# Binder recognition of a Zooshikella anti-sigma factor antagonist

The target is an anti-sigma factor antagonist from Zooshikella.

Target sequence: MFIEGNFPSSLCITYKFNDQDVIAFKSDLDIKTVQAAHPLIERVIEEADSNVLVDMSAVNFIDSSGITALLYLYKRLIKANRTLSLIGVKEQPLHLLHLFGVNQVLTFYDSLDTCIQALSSPVNQV

Starting minibinder sequence: MSREEREELREELEAAGISPEAVRIAIRIRREMAKASNKAEIREVFLEYIDELLRVEGWDDDD

Folding the sequences together gives this model.
């Protein structure tokens, strides 16, 4: 059973923006946050068919658990022909994701505004 | 990937606090990516090793 974590949570939230699913982490991406986010991640995968954005602008630390959660999400989305993009990755999380080579398979945007501009271009408008 | 490059990568990953098992997997990923000729091959490398990483980190595997 989720706590109130279907949408609002002290560790992470999900919402729709520009027809994309957004998962925004509010704390360090470690085992505690990952375990709390697992049910939200599953719901975003099961209850939507859109591409997914992960907002990491509030994330100042990531460990092996956090990287694994991002890659799990990536694997599940790729199987459904959905994309995963990361927003606001900086400092320690940026360094670590680059060491793993994650930047080679995921698109990084500096901010949600930058991402929206790229997705809302004339090529991508419906 | 040379032995020196692999050791340097291992040291950087360990300094970042990555678990020993995840370090081993990351090094293998980076070795295979260095052989890749395009983005599709890089993607295949990641997909091949994600299941092992999930197992090592205790994430449920629902193959």
């Amino acid at each position: 059973m989720f706590i109130e974590g279907n949408f609002p949570s002290s560790l992470c939230i999900t919402y729709k923006f520009n027809d994309q699913d957004v998962i925004a982490f509010k704390s360090d991406l470690d085992i505690k946050t990952v375990q709390a986010a697992h049910p939200l991640i599953e719901r975003v995968i099961e209850e939507a068919d859109s591409n997914v954005l992960v907002d990491m602008s509030a994330v100042n630390f990531i460990d092996s658990s956090g990287i694994t959660a991002l890659l799990y999400l990536y694997k599940r989305l790729i199987k459904a022909n959905r994309t995963l993009s990361l927003i606001g990755v900086k400092e320690q999380p940026l360094h670590l994701l680059h060491l793993f080579g994650v930047n080679q398979v995921l698109t990084f945007y500096d901010s949600l505004d930058t991402c929206i501009q790229a997705l809302s271009s004339p090529v991508n408008q419906v | 990937m040379s032995r020196e490059e692999r050791e340097e990568l291992r040291e950087e990953l360990e300094a970042a606090g990555i678990s020993p098992e995840a370090v081993r997997i990351a090094i293998r990923i980076r070795r295979e990516m260095a052989k890749a000729s395009n983005k599709a091959e890089i993607r295949e490398v990641f997909l091949e090793y994600i299941d092992e990483l999930l197992r090592v980190e205790g994430w449920d595997d629902d193959d």

All structures and binding outcomes described here are computed predictions, not experimental measurements.

## 1. L54M/E57R

In the starting design, which is the first running best, binder Leu54 rests against target Thr68 and Tyr72, and binder Glu57 against target Ser64 and Thr68. Both lie in the binder's third helix.

The variant underperforms in silico and is set aside. Met54 and Arg57 keep the old partners, and Arg57 adds a hydrogen bond to target Ser65. The extra bond may not repay the cost of confining two flexible side chains.

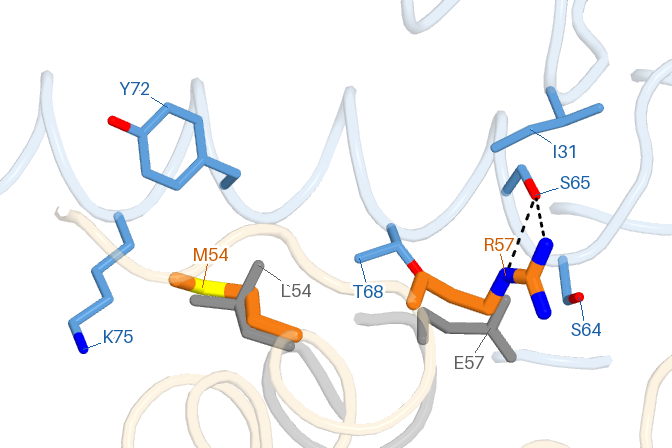
L54M/E57R near target Ser64, Ser65, Thr68 and Tyr72, with old side chains in gray, new ones in orange and target residues in blue. Only one of the repeated predictions is pictured each time, with dashes for its possible hydrogen bonds; the text follows the consensus of the predictions, so the two can differ.

## 2. I42K

Binder Ile42, in the third helix, only grazes target Gln104 and Val105.

Lysine is predicted to be tolerated, with no gain, so the running best stands. Lys42 lies against Gln104 and hydrogen-bonds to it. This position is probably exposed enough to accept either kind of side chain.

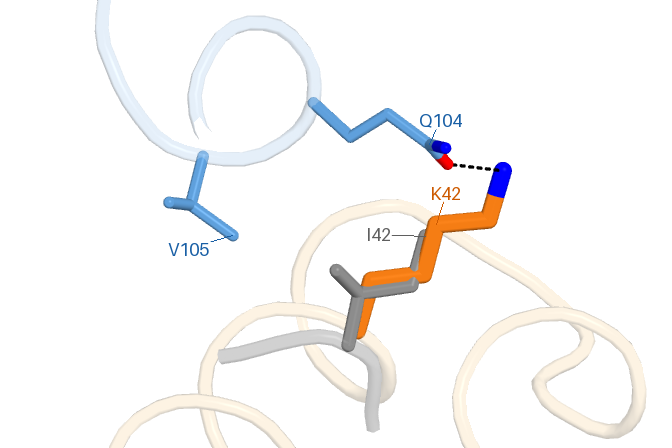
I42K beside target Gln104 and Val105.

## 3. E12Y/A22S/L53K/E57D

Binder Glu12, in the first helix, touches target Leu99, while Ala22, in the second, skims target Ser64 and Phe100. Binder Leu53 and Glu57 both meet target Thr68, and Glu57 also meets Ser64.

The combination is predicted to bind more weakly than the running best and is dropped. Tyr12 shifts to target His95, and Ser22 remains marginal. Lys53 and Asp57 both hydrogen-bond to Thr68, and Lys53 also bonds to Ser64. Bringing lysine's charge beside target Ile67 and Leu71 may be costly, though no mutation can be blamed individually.

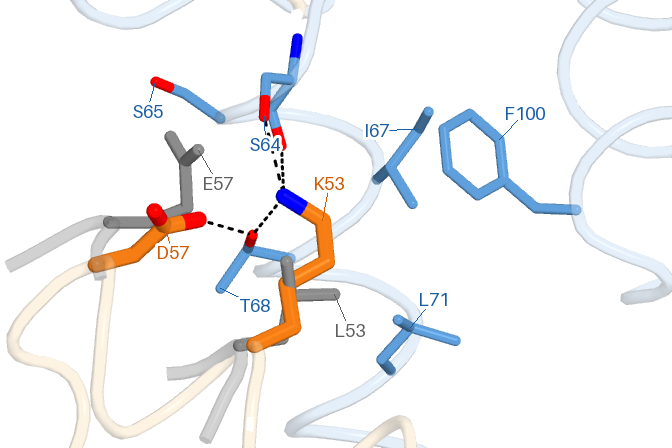
L53K and E57D near target Ser64, Ile67, Thr68 and Leu71.

## 4. A16F/D63N

Binder Ala16, in the first helix, contacts only target Leu96. Asp63, the binder's last residue, has no lasting target partner.

This variant outperforms in silico and becomes the running best. Phe16 spreads across target Gln92, His95, Leu96 and Leu99, while Asn63 stays free. Covering surface that alanine cannot reach is the likely benefit, although removing the terminal side-chain charge could contribute.

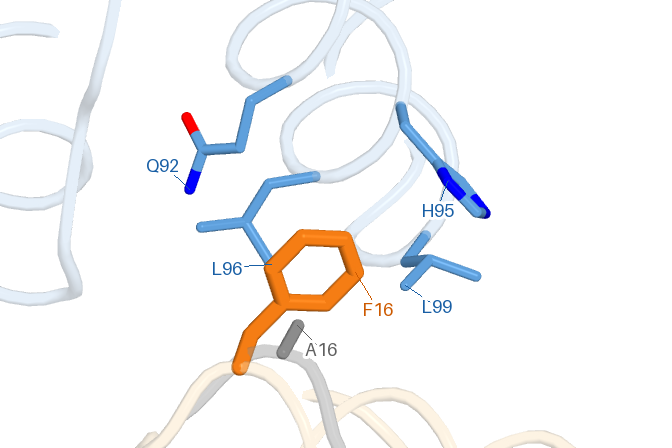
A16F with target Gln92, His95, Leu96 and Leu99.

## 5. A26V/R43K

In the second helix, binder Ala26 sits against target Phe100. In the third, Arg43 brushes target Tyr74 and Val105.

The pair is predicted to be advantageous, and both mutations are carried forward. Val26 keeps the Phe100 contact, Lys43 settles against Val105, and binder Leu47 now reaches Tyr74. A snugger nonpolar fit at either site could explain the gain.

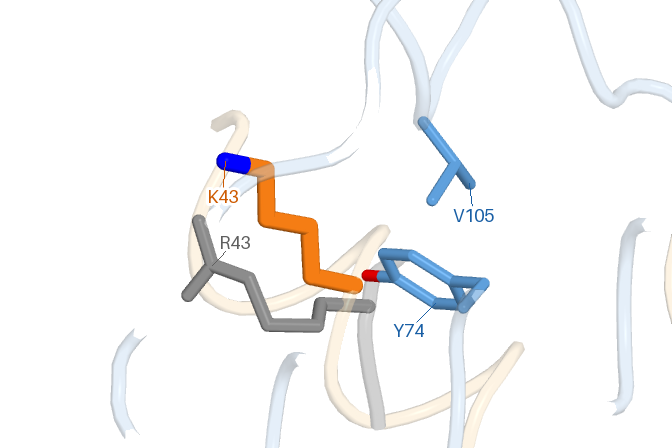
R43K beside target Tyr74 and Val105.

## 6. W59Y

Binder Trp59, in the tail after the third helix, lies against target Val34, His38, Ala69 and Tyr72.

Tyrosine makes no appreciable difference in silico and is not adopted. Yet Tyr59 holds no steady contact with the target. The tryptophan's extensive contacts apparently contribute little, perhaps because anchoring a mobile tail has its own cost.

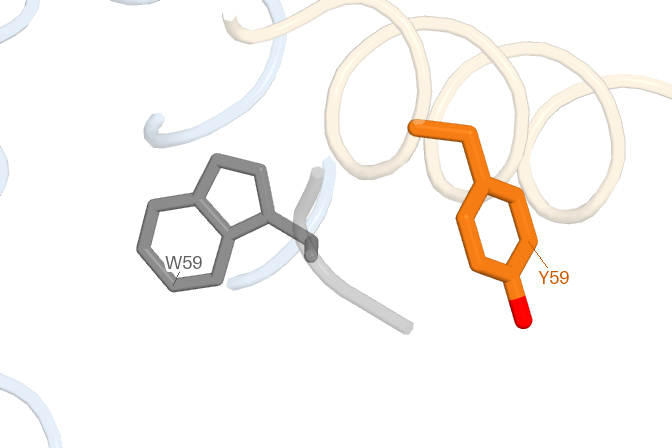
W59Y, with the old binder laid onto the new pose and no target residue close enough to be drawn.

## 7. M33F/I50L

Binder Met33, in the second helix, meets target Gly101 and Gln104. Binder Ile50, in the third, meets target Tyr74 and Lys75.

The two mutations are predicted to be tolerated, leaving the running best unchanged. Phe33 keeps methionine's partners, and Leu50 additionally reaches target Leu71. Contacts elsewhere are both gained and lost, so these hydrophobic exchanges may simply balance out.

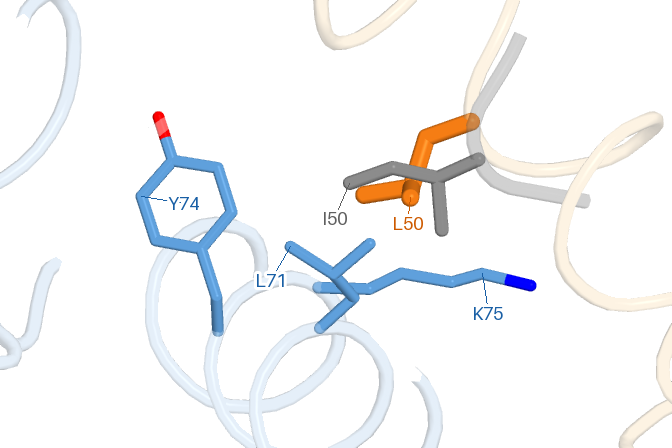
I50L with target Leu71, Tyr74 and Lys75.

## 8. F46L/L53W/L54W/E57N

All of these mutations fall in the third helix. Binder Phe46 nestles among target Leu71, Val102 and Val105, and Leu53 lightly touches target Thr68 and Leu71. Binder Leu54 contacts Thr68 and Tyr72, while Glu57 contacts Thr68 and hydrogen-bonds to Ser64.

The set is predicted to be severely damaging and is discarded. Leu46 trades Val102 for Tyr74, Trp54 trades Thr68 for Lys75, and Asn57 nearly disengages. Trp53 makes broad contact, reaching target Phe100, but binder Leu13 and Ile18 lose that residue. The bulky rings may disturb the existing fit while the smaller Leu46 underfills its site.

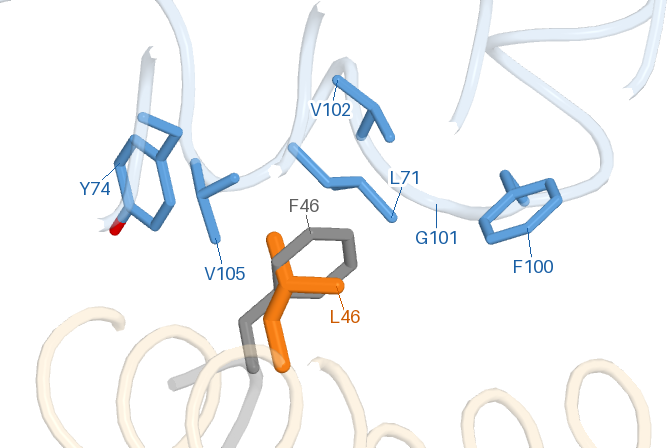
F46L among target Leu71, Tyr74, Val102 and Val105.

## 9. L9A/K43H

Binder Leu9, in the first helix, leans on target Leu99, and binder Lys43 on target Val105.

Weaker binding is predicted, so neither mutation is kept. His43 retains Val105 and adds a hydrogen bond to target Tyr74, but Ala9 no longer reaches the target. Losing the nonpolar contact with Leu99 is the more apparent explanation, though it is not tested alone.

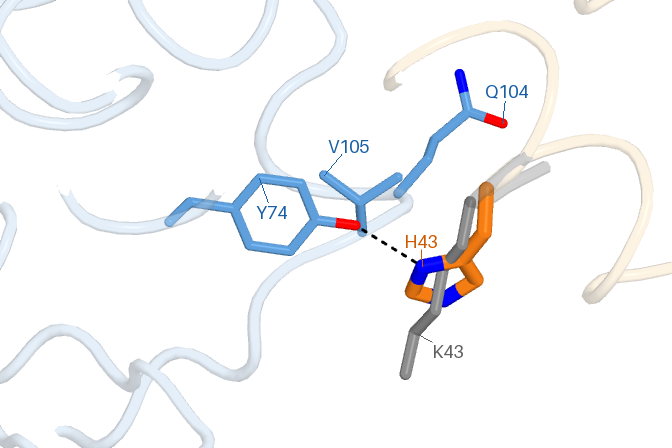
K43H near target Tyr74, Gln104 and Val105.

## 10. F46I/E57N

Binder Phe46 spans target Leu71, Val102 and Val105. Binder Glu57 touches target Thr68 and hydrogen-bonds to Ser64.

Against the running best, this variant underperforms in silico and is rejected. Ile46 keeps the valines but loses Leu71, while Asn57 hydrogen-bonds to both Ser64 and Thr68. Bonds to hydroxyls that water can already satisfy may be poor compensation for lost hydrophobic packing.

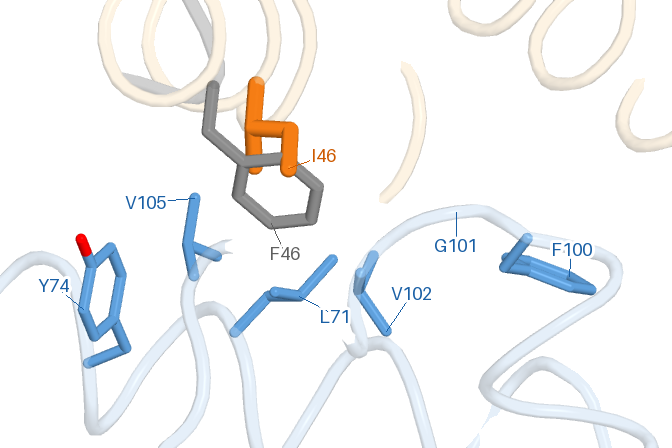
F46I among target Leu71, Val102 and Val105.

## 11. S2T

Binder Ser2 precedes the first helix and has no persistent contact with the target.

Threonine is predicted to be neutral and is not carried forward. Thr2 also stays clear of the target, so its extra methyl group presumably has nothing to cover.

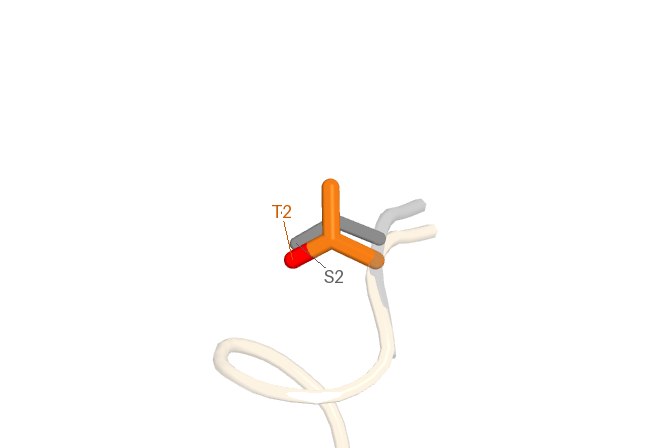
S2T, with no target residue near enough to be drawn.

## 12. K39R/I42K

Early in the third helix, binder Lys39 has no regular target partner, and Ile42 only skims target Gln104 and Val105.

The variant performs on a par with the running best in silico, and the running best is retained. Arg39 hydrogen-bonds to target Thr107, and Lys42 to Gln104. As in variant 2, polar contacts at this edge seem to offer little over contact with water.

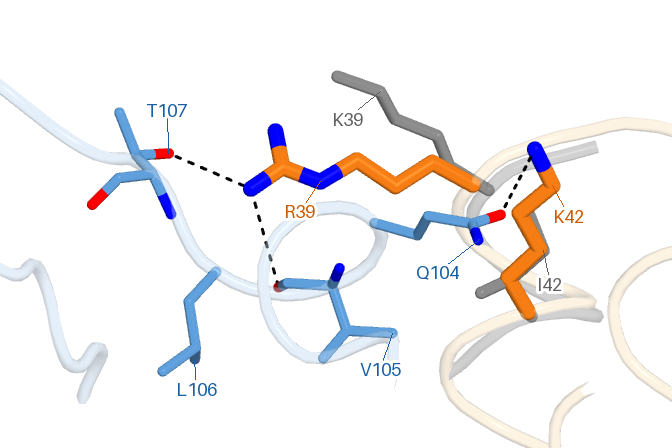
K39R/I42K near target Gln104, Val105 and Thr107.

## 13. F16M/F46Y

Binder Phe16 covers target Gln92, His95, Leu96 and Leu99. Binder Phe46 contacts target Leu71, Val102 and Val105.

Together the replacements are predicted to be tolerated, without improving on the running best. Met16 keeps all its partners except Leu99. Tyr46 preserves the old contacts, adds target Gly101 and hydrogen-bonds to the backbone of target Phe100. Retaining the ring probably preserves the fit, with the backbone accommodating the hydroxyl.

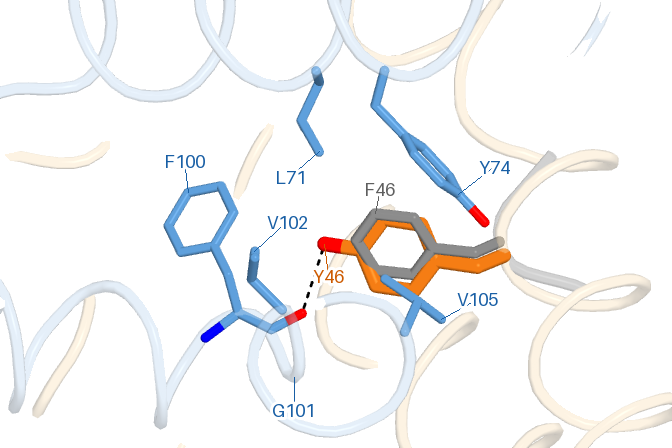
F46Y with target Leu71, Phe100, Gly101, Val102 and Val105.

## 14. E57M

Binder Glu57, late in the third helix, lies against target Ser64 and Thr68 and hydrogen-bonds to the serine.

With methionine, the design is predicted to bind more tightly and becomes the running best. Met57 gives up the hydrogen bond, keeps Thr68 and reaches target Phe100. Binder Leu53 and Leu54 also engage target Leu71, although a few contacts elsewhere lapse. A long, uncharged side chain appears to suit this site because it can join the hydrophobic cluster without burying a charge.

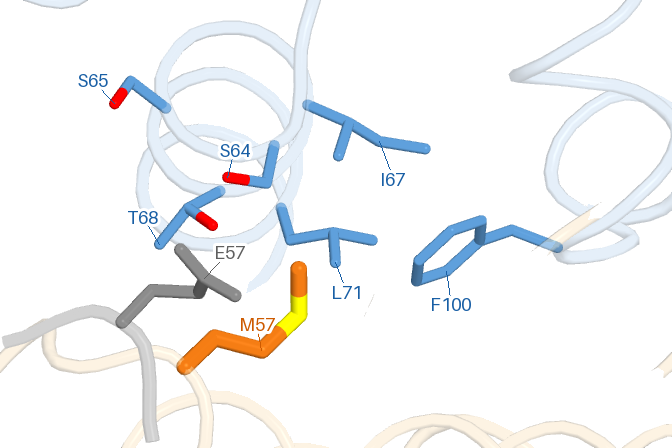
E57M near target Ser64, Thr68, Leu71 and Phe100.

## 15. K39R/I50L/W59V/D61P

Binder Lys39 grazes target Gln104, and Ile50 contacts target Leu71, Tyr74 and Lys75. In the binder's tail, Trp59 spans target Val34, His38, Thr68, Ala69 and Tyr72, while Asp61 touches Tyr72 and forms a salt bridge with Lys75.

The combination is predicted to be advantageous and is carried forward whole. Arg39 has no steady partner, Leu50 keeps isoleucine's, Val59 retains only Thr68 and Tyr72, and Pro61 just brushes Lys75. Binder Met33 and Leu47 regain target Gln104 and Tyr74, respectively. These contacts do not readily explain the gain. Leucine may fit the helix better, or proline may restrain the tail, but neither is isolated.

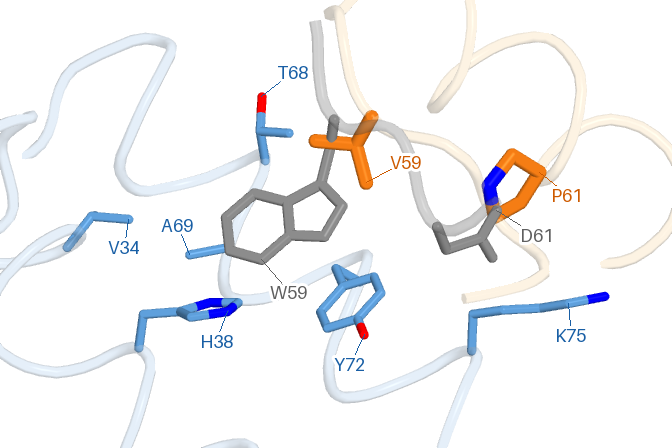
W59V and D61P near target Val34, His38, Thr68, Tyr72 and Lys75.

## 16. F16Q

The ring of binder Phe16 lies across target Gln92, His95, Leu96 and Leu99.

Predicted binding is essentially unchanged, and phenylalanine stays. Gln16 touches Leu96 and hydrogen-bonds to Gln92, while binder Glu12 loses a hydrogen bond to His95. Taken with variant 13, this suggests that reach matters more than aromaticity at this partly polar site.

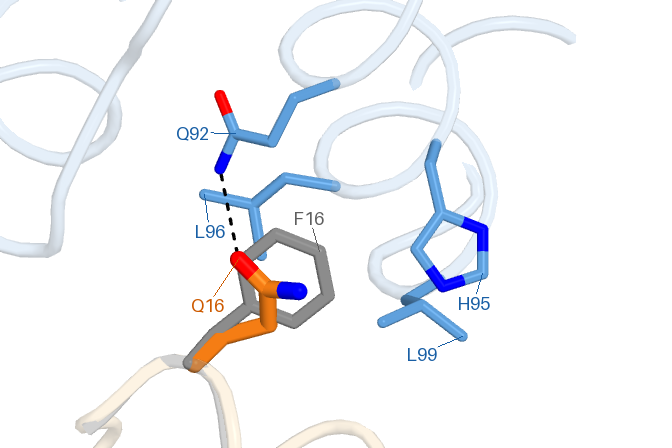
F16Q with target Gln92, His95, Leu96 and Leu99.

## 17. L50D

Binder Leu50, midway along the third helix, fits against target Leu71, Tyr74 and Lys75.

Aspartate is predicted to bind far more weakly and is rejected. Asp50 forms a salt bridge with Lys75 but loses Leu71 and Tyr74. The ion pair probably cannot repay the lost packing and the cost of stripping water from a carboxylate. Aspartate is also a poor helix former.

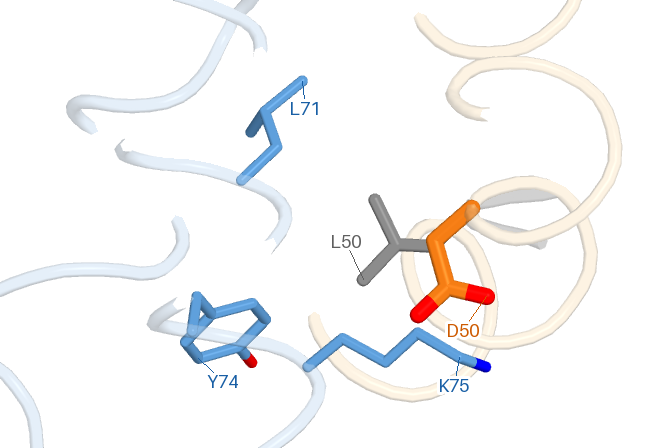
L50D beside target Leu71, Tyr74 and Lys75.

## 18. F46A/M57R

Binder Phe46 contacts target Leu71, Tyr74, Val102 and Val105, and binder Met57 contacts target Thr68 and Phe100.

This variant underperforms by a wide margin in silico and is discarded. Ala46 retains only Val105 and Arg57 only Thr68, while binder Met33 and Leu53 also lose contacts. Hydrophobic packing seems to weaken at both ends of the third helix, though each mutation's share is unknown.

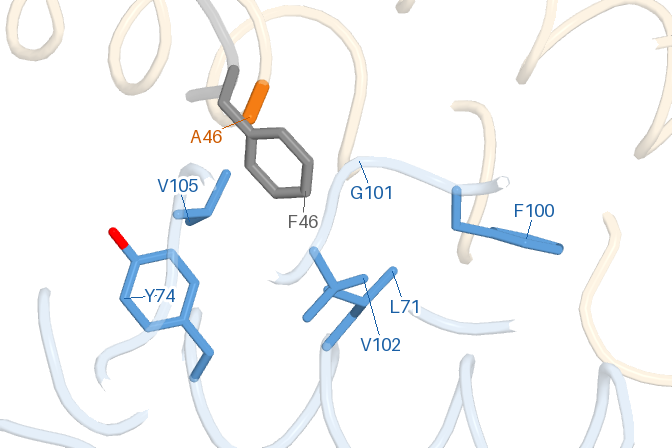
F46A among target Leu71, Tyr74, Val102 and Val105.

## 19. L50I/M57V

Binder Leu50 meets target Leu71, Tyr74 and Lys75, while binder Met57 rests on target Thr68 and Phe100.

The pair is predicted to be damaging, so the running best stands. Ile50 loses Leu71, whereas Val57 keeps methionine's partners and adds target Ser64 and Ile67. Both new residues branch at the beta carbon, which may suit the helix less well despite their nonpolar character.

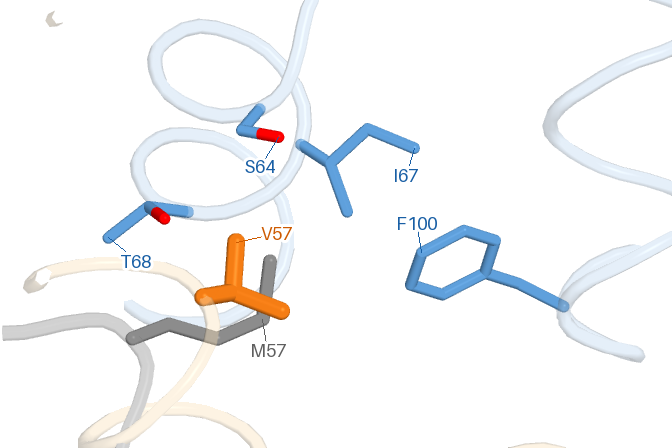
M57V near target Ser64, Ile67, Thr68 and Phe100.

## The final design and what the target favors

The best design overall is variant 15, which carries A16F/A26V/K39R/R43K/I50L/E57M/W59V/D61P/D63N. It is predicted to bind far more tightly than the starting design, and its interface is modelled with confidence.

Final sequence: MSREEREELREELEAFGISPEAVRIVIRIRREMAKASNRAEIKEVFLEYLDELLRVMGVDPDN

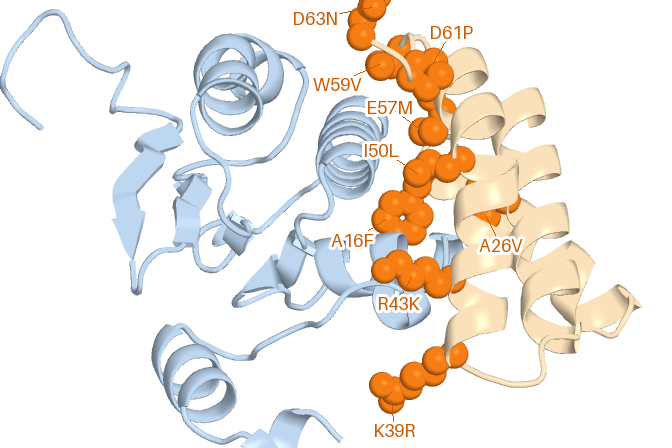
The final complex, with the target in pale blue, the binder in pale orange and side chains that differ from the start as orange spheres.

The predictions favor a largely hydrophobic interface centered on the binder's third helix. Position 46 appears to prefer an aromatic ring, phenylalanine or tyrosine, against target Leu71, Val102 and Val105, although smaller residues are tried only alongside other mutations. Position 50 favors a nonpolar residue such as leucine against target Leu71, Tyr74 and Lys75. Position 57 favors methionine, reaching from target Thr68 to Phe100. Leucines at 53 and 54 complete this face.

The binder's other helices cover target Leu99 and Phe100 with Leu9, Leu13 and Val26, while position 16 accepts phenylalanine, methionine or glutamine near target Gln92 and Leu96. Binder Arg30 hydrogen-bonds to the target backbone and Asp51 pairs with target Lys75, but neither is varied. Positions 2, 39, 42 and 59 appear permissive.

The predictions argue most clearly against aspartate at 50. They also disfavor combinations that shrink 9 or 46, put tryptophans at 53 and 54, or place charged or short polar residues at 53 or 57. Above all, they favor keeping nonpolar packing intact over exchanging it for an extra hydrogen bond or salt bridge.